Student: Which surface of the target does this antibody Fv cover?

Tutor: A mostly helical patch, with adjoining loops, on a transposase from Pseudomonadota. All structures and effects on binding here are a model's predictions, not measurements.

Student: Here are the sequences, numbered sequentially along each chain.

Target: MDYFQGVVAEYLRADRSMFVNPEILLQLDEGVGPKKGRFWYCDLMAVSFRERSVYLCEVTYSTSASALIKRLGSWRTHWPELKTAICRDCNIASDWPILPWVFLPETHKAVYDRKLLALGLSKHSGMPAPRFTALEGVVPWKYRTWDRVSEAHKSHSP

Starting design: VH: QVQLQESGPGLVKPSETLSLTCTVSGFSVSDYFLSWIRQPPGKGLEWIGYILHATTTSFHSPLKSRVTISVDTSKNQFSLKLSSVTAADTAVYYCAKYEAVELDDDDYTLKAGYWGQGTLVTVSS VL: DIQMTQSPSSLSASVGDRVTITCRASENIGNYLAWYQQKQGKAPKLLLYAGTNLADGVPSRFSGSGSGTDYTLTISSLQPEDFATYFCQHAYSTAFTFGQGTKLEIK

This is the structural model for those sequences.
Amino acid sequence: MDYFQGVVAEYLRADRSMFVNPEILLQLDEGVGPKKGRFWYCDLMAVSFRERSVYLCEVTYSTSASALIKRLGSWRTHWPELKTAICRDCNIASDWPILPWVFLPETHKAVYDRKLLALGLSKHSGMPAPRFTALEGVVPWKYRTWDRVSEAHKSHSP
Amino acid sequence: QVQLQESGPGLVKPSETLSLTCTVSGFSVSDYFLSWIRQPPGKGLEWIGYILHATTTSFHSPLKSRVTISVDTSKNQFSLKLSSVTAADTAVYYCAKYEAVELDDDDYTLKAGYWGQGTLVTVSS
Amino acid sequence: DIQMTQSPSSLSASVGDRVTITCRASENIGNYLAWYQQKQGKAPKLLLYAGTNLADGVPSRFSGSGSGTDYTLTISSLQPEDFATYFCQHAYSTAFTFGQGTKLEIK
């Protein structure tokens, strides 16, 4: 887990109902042998018991966001299978929403947003549009612990 | 066929909230870059903000504290709210749809290819 | 936000003239520039995107050039329907700032 993933993990854990599993294997097929093109190591999986929701968190500081967009495209293509695999392997109730959540610098947001539009999410599975949080906003002096509502509501604290 | 149409009150009192709705057809509001742009009488265009995929927003810095853009997917509409208005907010308000266009080597630009007809909002006491 | 400065702010020309309008950005915006035409009482219409690419249905007398911070719109032989106000816009950052406009009038 790199430095920025660590910063995001601490940001997520500031909500005490949030359980975070770093570098988790997402594998479409059952068993011990992941198949090429059918598995991913997610940067952080966050499970919110308060919200009854699972967040697939991806953290990048890349100026091009190319690897992130490629991953989102792969998840879009396999979304129903991916949801099934997560519920199967993590014992998550099938009616809990699973949502992508991306963390990148505000200065790279324009590149990401353009590429996300070109990706065309709505033409395929039911993959929700990824939530965005700027890395500049997840430093400790930008959020409160304890009484904070999760980032899912785009609110750090009142 | 892609169409956008602005609607809302043409007159707003100072200090109140300006509220406009853009009704779209030919595409889903949750799929695209959708933007509000305004033009004070006799002046140039001012970009207000965008919403992408009904979730991600960005705003013109001077307006950011007063602007909300939101989506109603069931009505295929997106809306602008501008709080604490003054006479300086008198303008024709446009909604627009941006599209991604591939340049070279996994690089993209945006273009506002579709615009509504515009609606005049006057702020007057 | 990135500032866009157009010049001239207004211009008088005759049918058949070659017209040049410039747009300067306060920082490098790459190829993320578009040009719009707006006729009196109408919504803006896209002319060019990516600095040089013609939008669908735009006549070939319109062309764009430039890079970095300096961009130019050229109309090679002005037609009666080209009298309008022209705007540049960048989409380089998350704030899609417009230039202040250039009004093109018939002489």
């Amino acid at each position: 887990m790199d430095y920025f993933q660590g910063v995001v993990a601490e940001y997520l854990r500031a909500d005490r109902s949030m359980f975070v599993n770093p570098e988790i294997l997402l594998q479409l097929d059952e068993g011990v042998g992941p198949k090429k093109g059918r598995f991913w190591y997610c940067d952080l999986m966050a499970v919110s018991f308060r919200e009854r929701s699972v967040y697939l968190c991806e953290v990048t500081y890349s100026t091009s966001a190319s690897a992130l967009i490629k991953r989102l495209g792969s998840w879009r293509t396999h979304w129903p299978e991916l949801k099934t695999a997560i519920c199967r392997d993590c014992n998550i109730a099938s009616d809990w929403p699973i949502l992508p959540w991306v963390f990148l610098p505000e200065t790279h947001k324009a590149v990401y947003d353009r590429k996300l539009l070109a990706l065309g999410l709505s033409k395929h599975s039911g993959m929700p549009a990824p939530r965005f949080t700027a890395l500049e906003g997840v430093v400790p002096w930008k959020y409160r612990t304890w009484d904070r509502v999760s980032e899912a509501h785009k609110s750090h604290s009142p | 066929q892609v169409q956008l149409q602005e609607s809302g009150p043409g007159l707003v009192k100072p200090s109140e909230t300006l509220s406009l709705t853009c009704t779209v057809s030919g595409f889903s509001v949750s799929d695209y870059f959708l933007s509000w742009i305004r033009q004070p009488p006799g002046k140039g265009l001012e970009w207000i903000g965008y919403i992408l995929h009904a979730t991600t927003t960005s705003f013109h810095s001077p307006l950011k504290s007063r602007v909300t853009i939101s989506v109603d997917t069931s009505k295929n509409q997106f809306s602008l709210k501008l709080s604490s208005v003054t006479a300086a907010d008198t303008a024709v308000y446009y909604c627009a749809k941006y599209e991604a266009v591939e340049l070279d080597d996994d690089d993209y630009t945006l273009k506002a290819g579709y615009w509504g007809q515009g609606t005049l909002v006057t702020v007057s006491s | 936000d990135i500032q866009m400065t157009q010049s001239p702010s207004s211009l008088s020309a005759s049918v058949g003239d070659r017209v040049t309008i410039t747009c300067r950005a306060s920082e490098n915006i790459g190829n993320y520039l578009a040009w719009y035409q707006q006729k009196q009482g109408k919504a803006p219409k896209l002319l060019l995107y990516a600095g040089t690419n013609l939008a669908d249905g735009v006549p070939s007398r319109f062309s764009g050039s430039g890079s970095g911070t300096d961009y130019t719109l050229t109309i090679s032989s002005l037609q009666p329907e080209d009298f309008a106000t022209y705007f540049c816009q960048h989409a380089y950052s998350t704030a899609f700032t417009f230039g202040q406009g250039t009004k093109l009038e018939i002489k």

The first trial is VL S93G, at a serine that grazes target Ala110. What happens?

Tutor: It underperforms in silico, so the starting design remains the baseline, our best so far. No reliable pose emerges; glycine may make CDR-L3 too flexible.

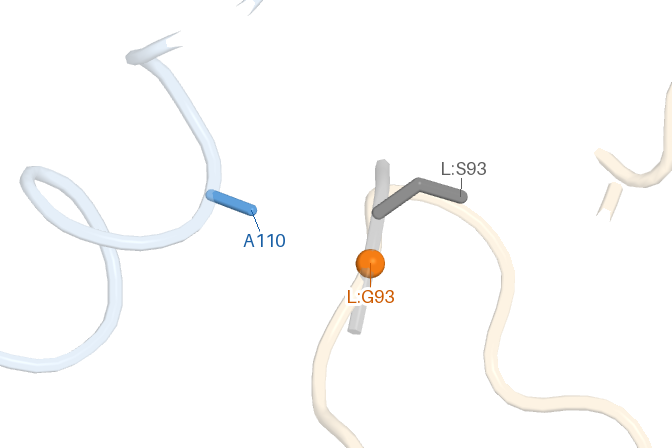
VL S93G beside target Ala110, with the old side chain gray, the new orange and target residues blue. Dashes in these pictures mark polar contacts in a single prediction; the description keeps to bonds found in a majority of the models.

Student: VH Tyr108 in CDR-H3 lies against target Lys115 and Ala118, with a backbone hydrogen bond to Arg114. What about Y108Q?

Tutor: It is predicted to impair binding and is dropped. The binder cannot be placed with confidence, perhaps because glutamine lacks the ring's broad packing surface.

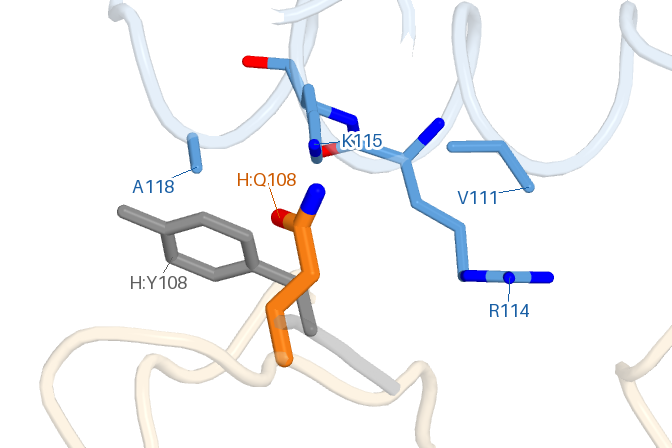
VH Y108Q laid onto the earlier pose, with target Val111, Arg114, Lys115 and Ala118.

Student: And VH H53F, where the CDR-H2 histidine rests on target Leu116 and Ala129?

Tutor: The modelled interface improves greatly, making this the baseline. Phenylalanine keeps both contacts and adds target Leu117 and Leu121. A larger, less polar ring probably suits this hydrophobic cluster.

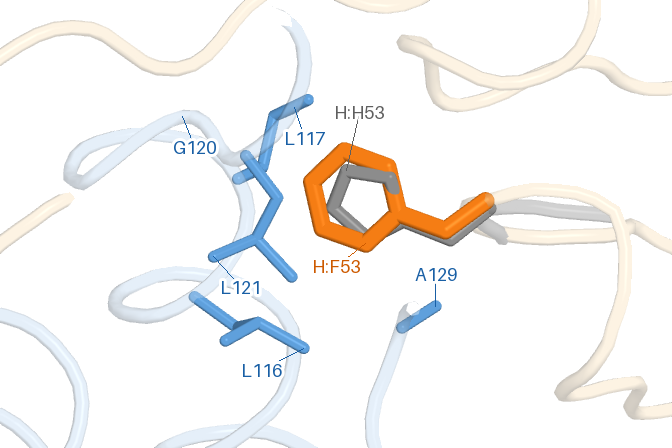
VH H53F with target Leu116, Leu117, Gly120, Leu121 and Ala129.

Student: VL Ala91 hydrogen-bonds through its backbone to target Arg114. How does A91V fare?

Tutor: It is predicted to boost binding and is kept. The same bond persists, so contacts don't explain the gain; valine might steady CDR-L3.

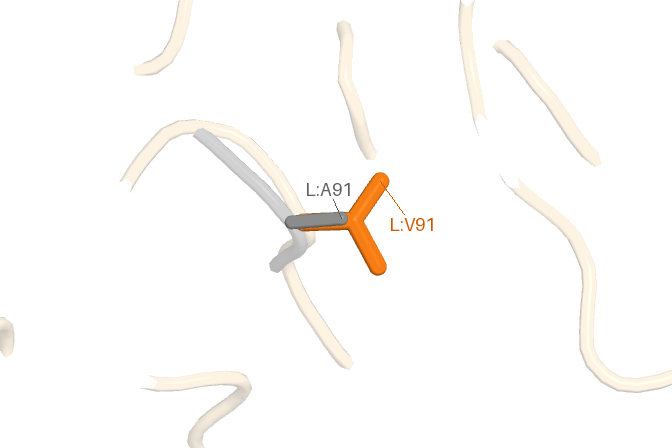
VL A91V, with no target residue near enough to draw.

Student: What of VH L110Q, at a CDR-H3 leucine lying against target Arg114?

Tutor: It underperforms badly in silico, so leucine stays. There is no dependable pose to inspect, but a polar amide may be a poor partner for the hydrocarbon stretch of the arginine.

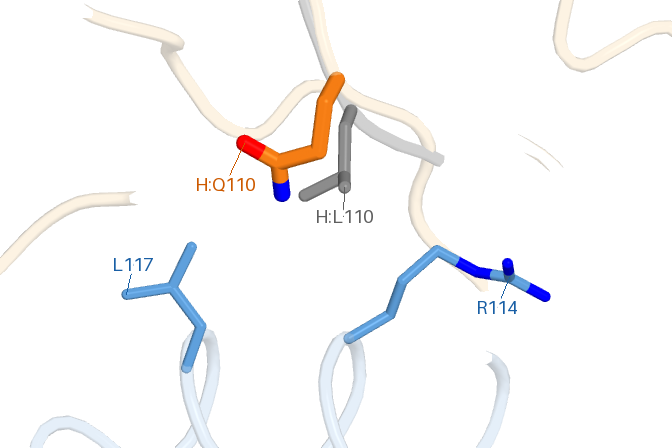
VH L110Q with target Arg114 and Leu117.

Student: In the baseline, VH Phe33 of CDR-H1 contacts target Leu117. What does F33L do?

Tutor: The modelled interface improves, and the substitution carries forward. Leucine meets the same target residue, so the reason is unclear, though a smaller hydrophobic side chain may fit more comfortably.

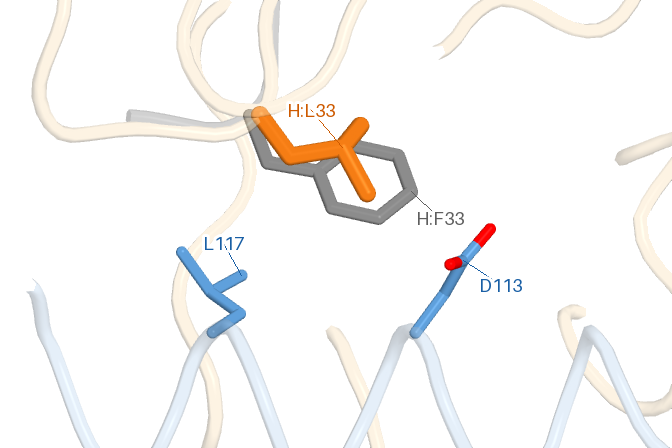
VH F33L with target Asp113 and Leu117.

Student: Back at VH Leu110, against target Arg114, what about L110K?

Tutor: It is predicted to diminish binding sharply and is discarded, with no trustworthy pose. Lysine could repel the arginine, but neutral glutamine also fares badly, so lost hydrophobic packing is the likelier shared cause.

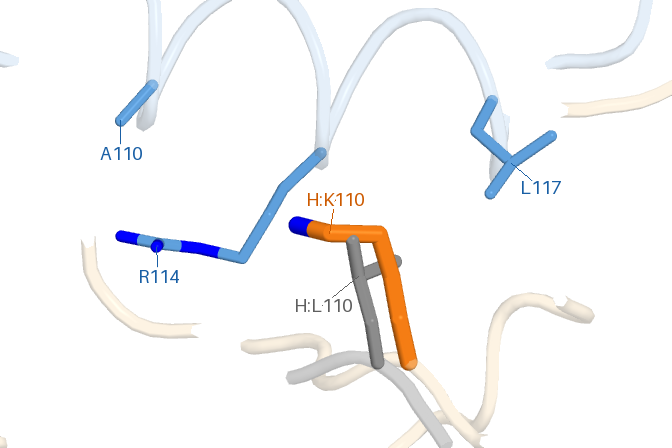
VH L110K with target Ala110, Arg114 and Leu117.

Student: The next trial combines VH T56I, VH T57N and VL Y32D. Both threonines brush target Lys109, and VH Thr56 also skims Asp113, Pro130 and Phe132. VL Tyr32 rests against target Arg114.

Tutor: The modelled interface deteriorates severely, and none is kept. Both new VH residues make only glancing contact, while VL Asp32 forms a salt bridge with target Arg114. VH Tyr108 gains packing against that arginine, and VH Tyr50 loses its hydrogen bond to target Lys109. Perhaps a salt bridge cannot replace the aromatic contact, but no single substitution can be blamed.

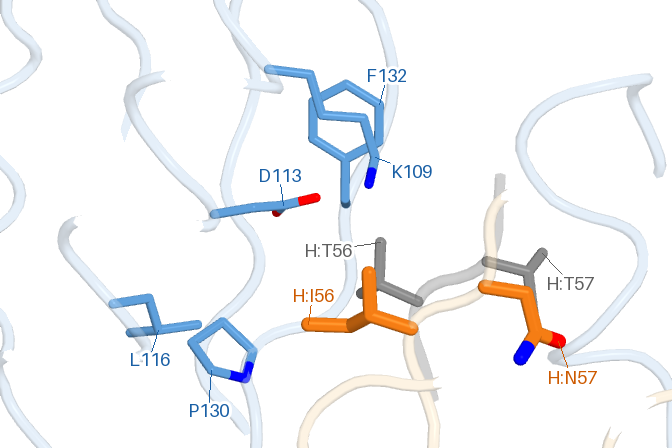
VH T56I and T57N with target Lys109, Asp113, Leu116, Pro130 and Phe132.

Student: VH Ala54 in CDR-H2 has no consistent target contact. What comes of A54G?

Tutor: It performs about the same in silico, and the baseline stands. Glycine makes no lasting contact either, suggesting the methyl group matters little.

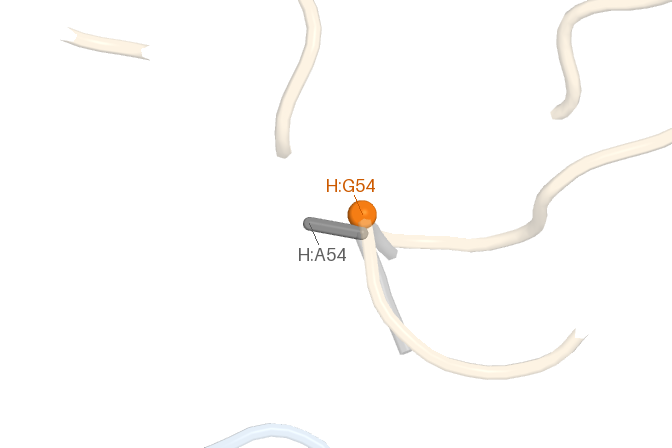
VH A54G, with no target residue close enough to show.

Student: And VH F53G, where the ring sits among target Leu116, Leu117, Leu121 and Ala129?

Tutor: That is predicted to impair binding, so phenylalanine stays. Glycine merely grazes Ala129. VH Tyr32 now leans on target Leu117 and VH Thr55 hydrogen-bonds to the backbone of target Pro130, but these apparently cannot make up for the ring.

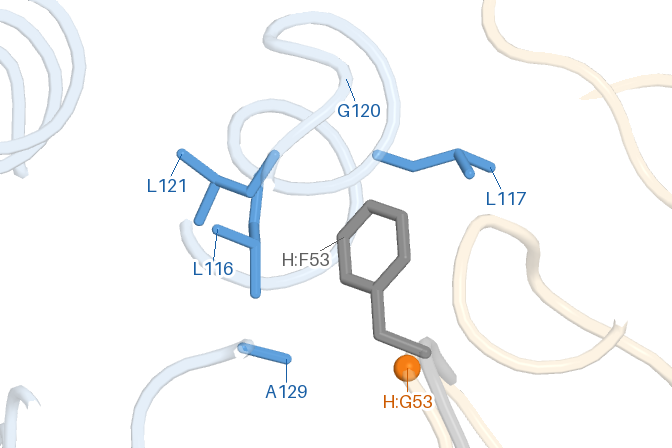
VH F53G with target Leu116, Leu117, Gly120, Leu121 and Ala129.

Student: VH Asp106 in CDR-H3 hydrogen-bonds to target Ser66, and has a salt bridge and backbone hydrogen bond with Lys115. How about D106E?

Tutor: Predicted binding is essentially unchanged, and aspartate is retained. Glutamate keeps the hydrogen bonds without the salt bridge, which may therefore contribute little.

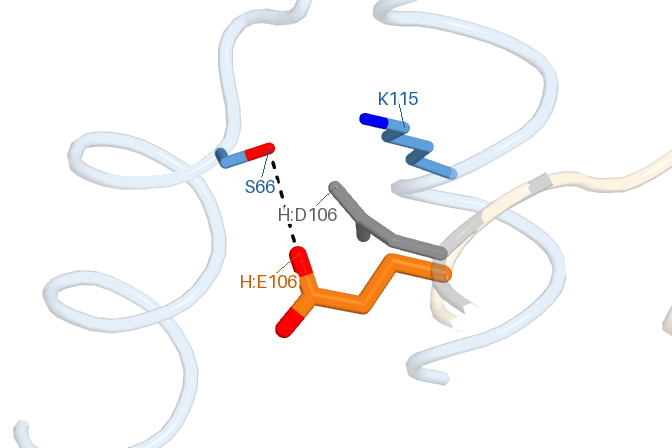
VH D106E with target Ser66 and Lys115.

Student: Next come F53Y, T56S and E102R together, all in VH. Phe53 sits in the target's leucine cluster, Thr56 lightly touches target Lys109, Asp113, Pro130 and Phe132, and Glu102 in CDR-H3 has no stable contact.

Tutor: The combination outperforms the baseline in silico and replaces it. VH Tyr53 preserves the ring's packing and adds hydrogen bonds to the backbone of target Leu116, Leu117 and Leu121. VH Ser56 hydrogen-bonds to target Lys109, while VH Arg102 finds no regular partner on the target. The new bonds plausibly help, though the credit cannot be divided.

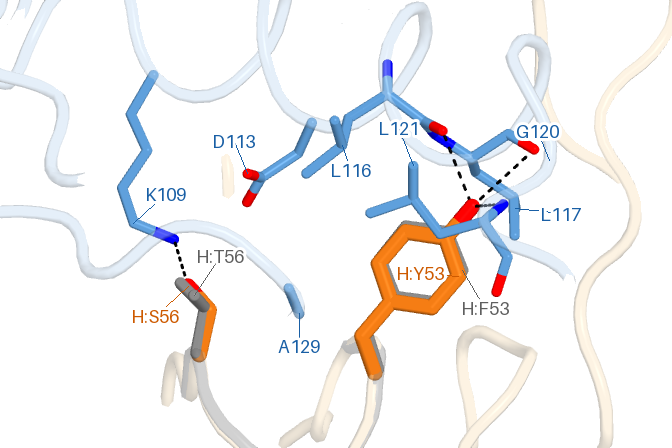
VH F53Y and T56S with target Lys109, Asp113, Leu116, Leu117, Gly120, Leu121 and Ala129.

Student: VH Tyr32 in CDR-H1 just reaches target Leu117. What happens with Y32H?

Tutor: The modelled interface holds about level, so tyrosine remains. Histidine's contact is equally faint, as might be expected at the rim of the site.

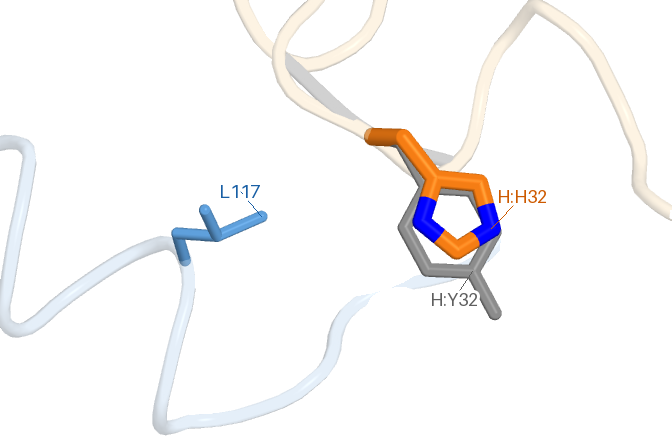
VH Y32H with target Leu117.

Student: And VL Y92L, where the tyrosine's backbone hydrogen-bonds to target Arg114?

Tutor: It roughly matches the baseline in silico and is not adopted. Leucine makes the same bond, which presumably needs no ring.

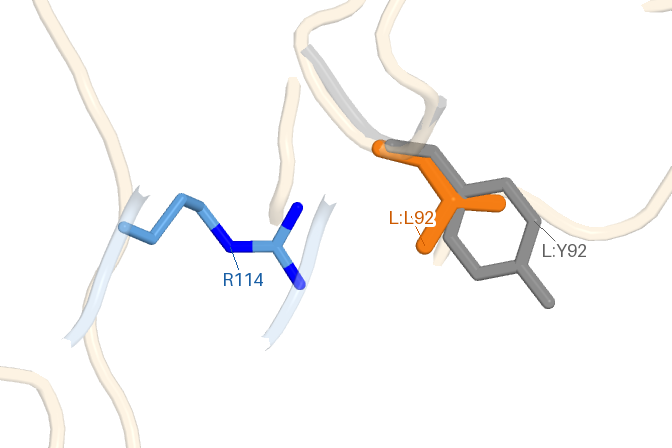
VL Y92L with target Arg114.

Student: Which design is best overall?

Tutor: The one carrying VH F33L, H53Y, T56S and E102R with VL A91V. It far outperforms the start in silico, with a confidently predicted interface.

Its sequence: VH: QVQLQESGPGLVKPSETLSLTCTVSGFSVSDYLLSWIRQPPGKGLEWIGYILYATSTSFHSPLKSRVTISVDTSKNQFSLKLSSVTAADTAVYYCAKYEAVRLDDDDYTLKAGYWGQGTLVTVSS VL: DIQMTQSPSSLSASVGDRVTITCRASENIGNYLAWYQQKQGKAPKLLLYAGTNLADGVPSRFSGSGSGTDYTLTISSLQPEDFATYFCQHVYSTAFTFGQGTKLEIK

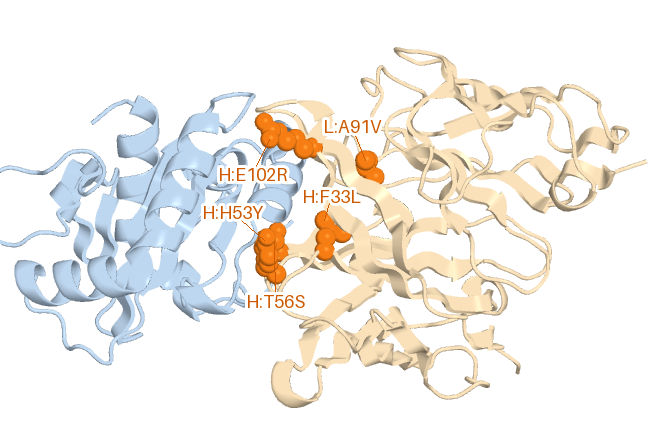
The whole final complex, with the target pale blue, the binder pale orange and side chains that differ from the start as orange spheres.

Student: So what does this target want from a binder?

Tutor: The predictions favor covering its leucine cluster and surrounding its Arg114. At the cluster, they favor phenylalanine or tyrosine at VH 53, where a hydroxyl can also reach the target backbone, and leucine over phenylalanine at VH 33. Around the arginine, the best model has packing from VH Leu110 and VL Tyr32, plus backbone hydrogen bonds from VH Tyr108, VL Val91 and VL Tyr92. Valine is preferred to alanine at VL 91, while VL 92 tolerates leucine.

Polar side chains complete the site: VH Tyr50, Ser56 and Asp106 hydrogen-bond to target Asp113, Lys109 and Ser66, respectively. The predictions disfavor polar or positive replacements at VH 110, glutamine at VH 108, glycine at VH 53 or VL 93, and the combination of VH T56I and T57N with VL Y32D, despite its added salt bridge.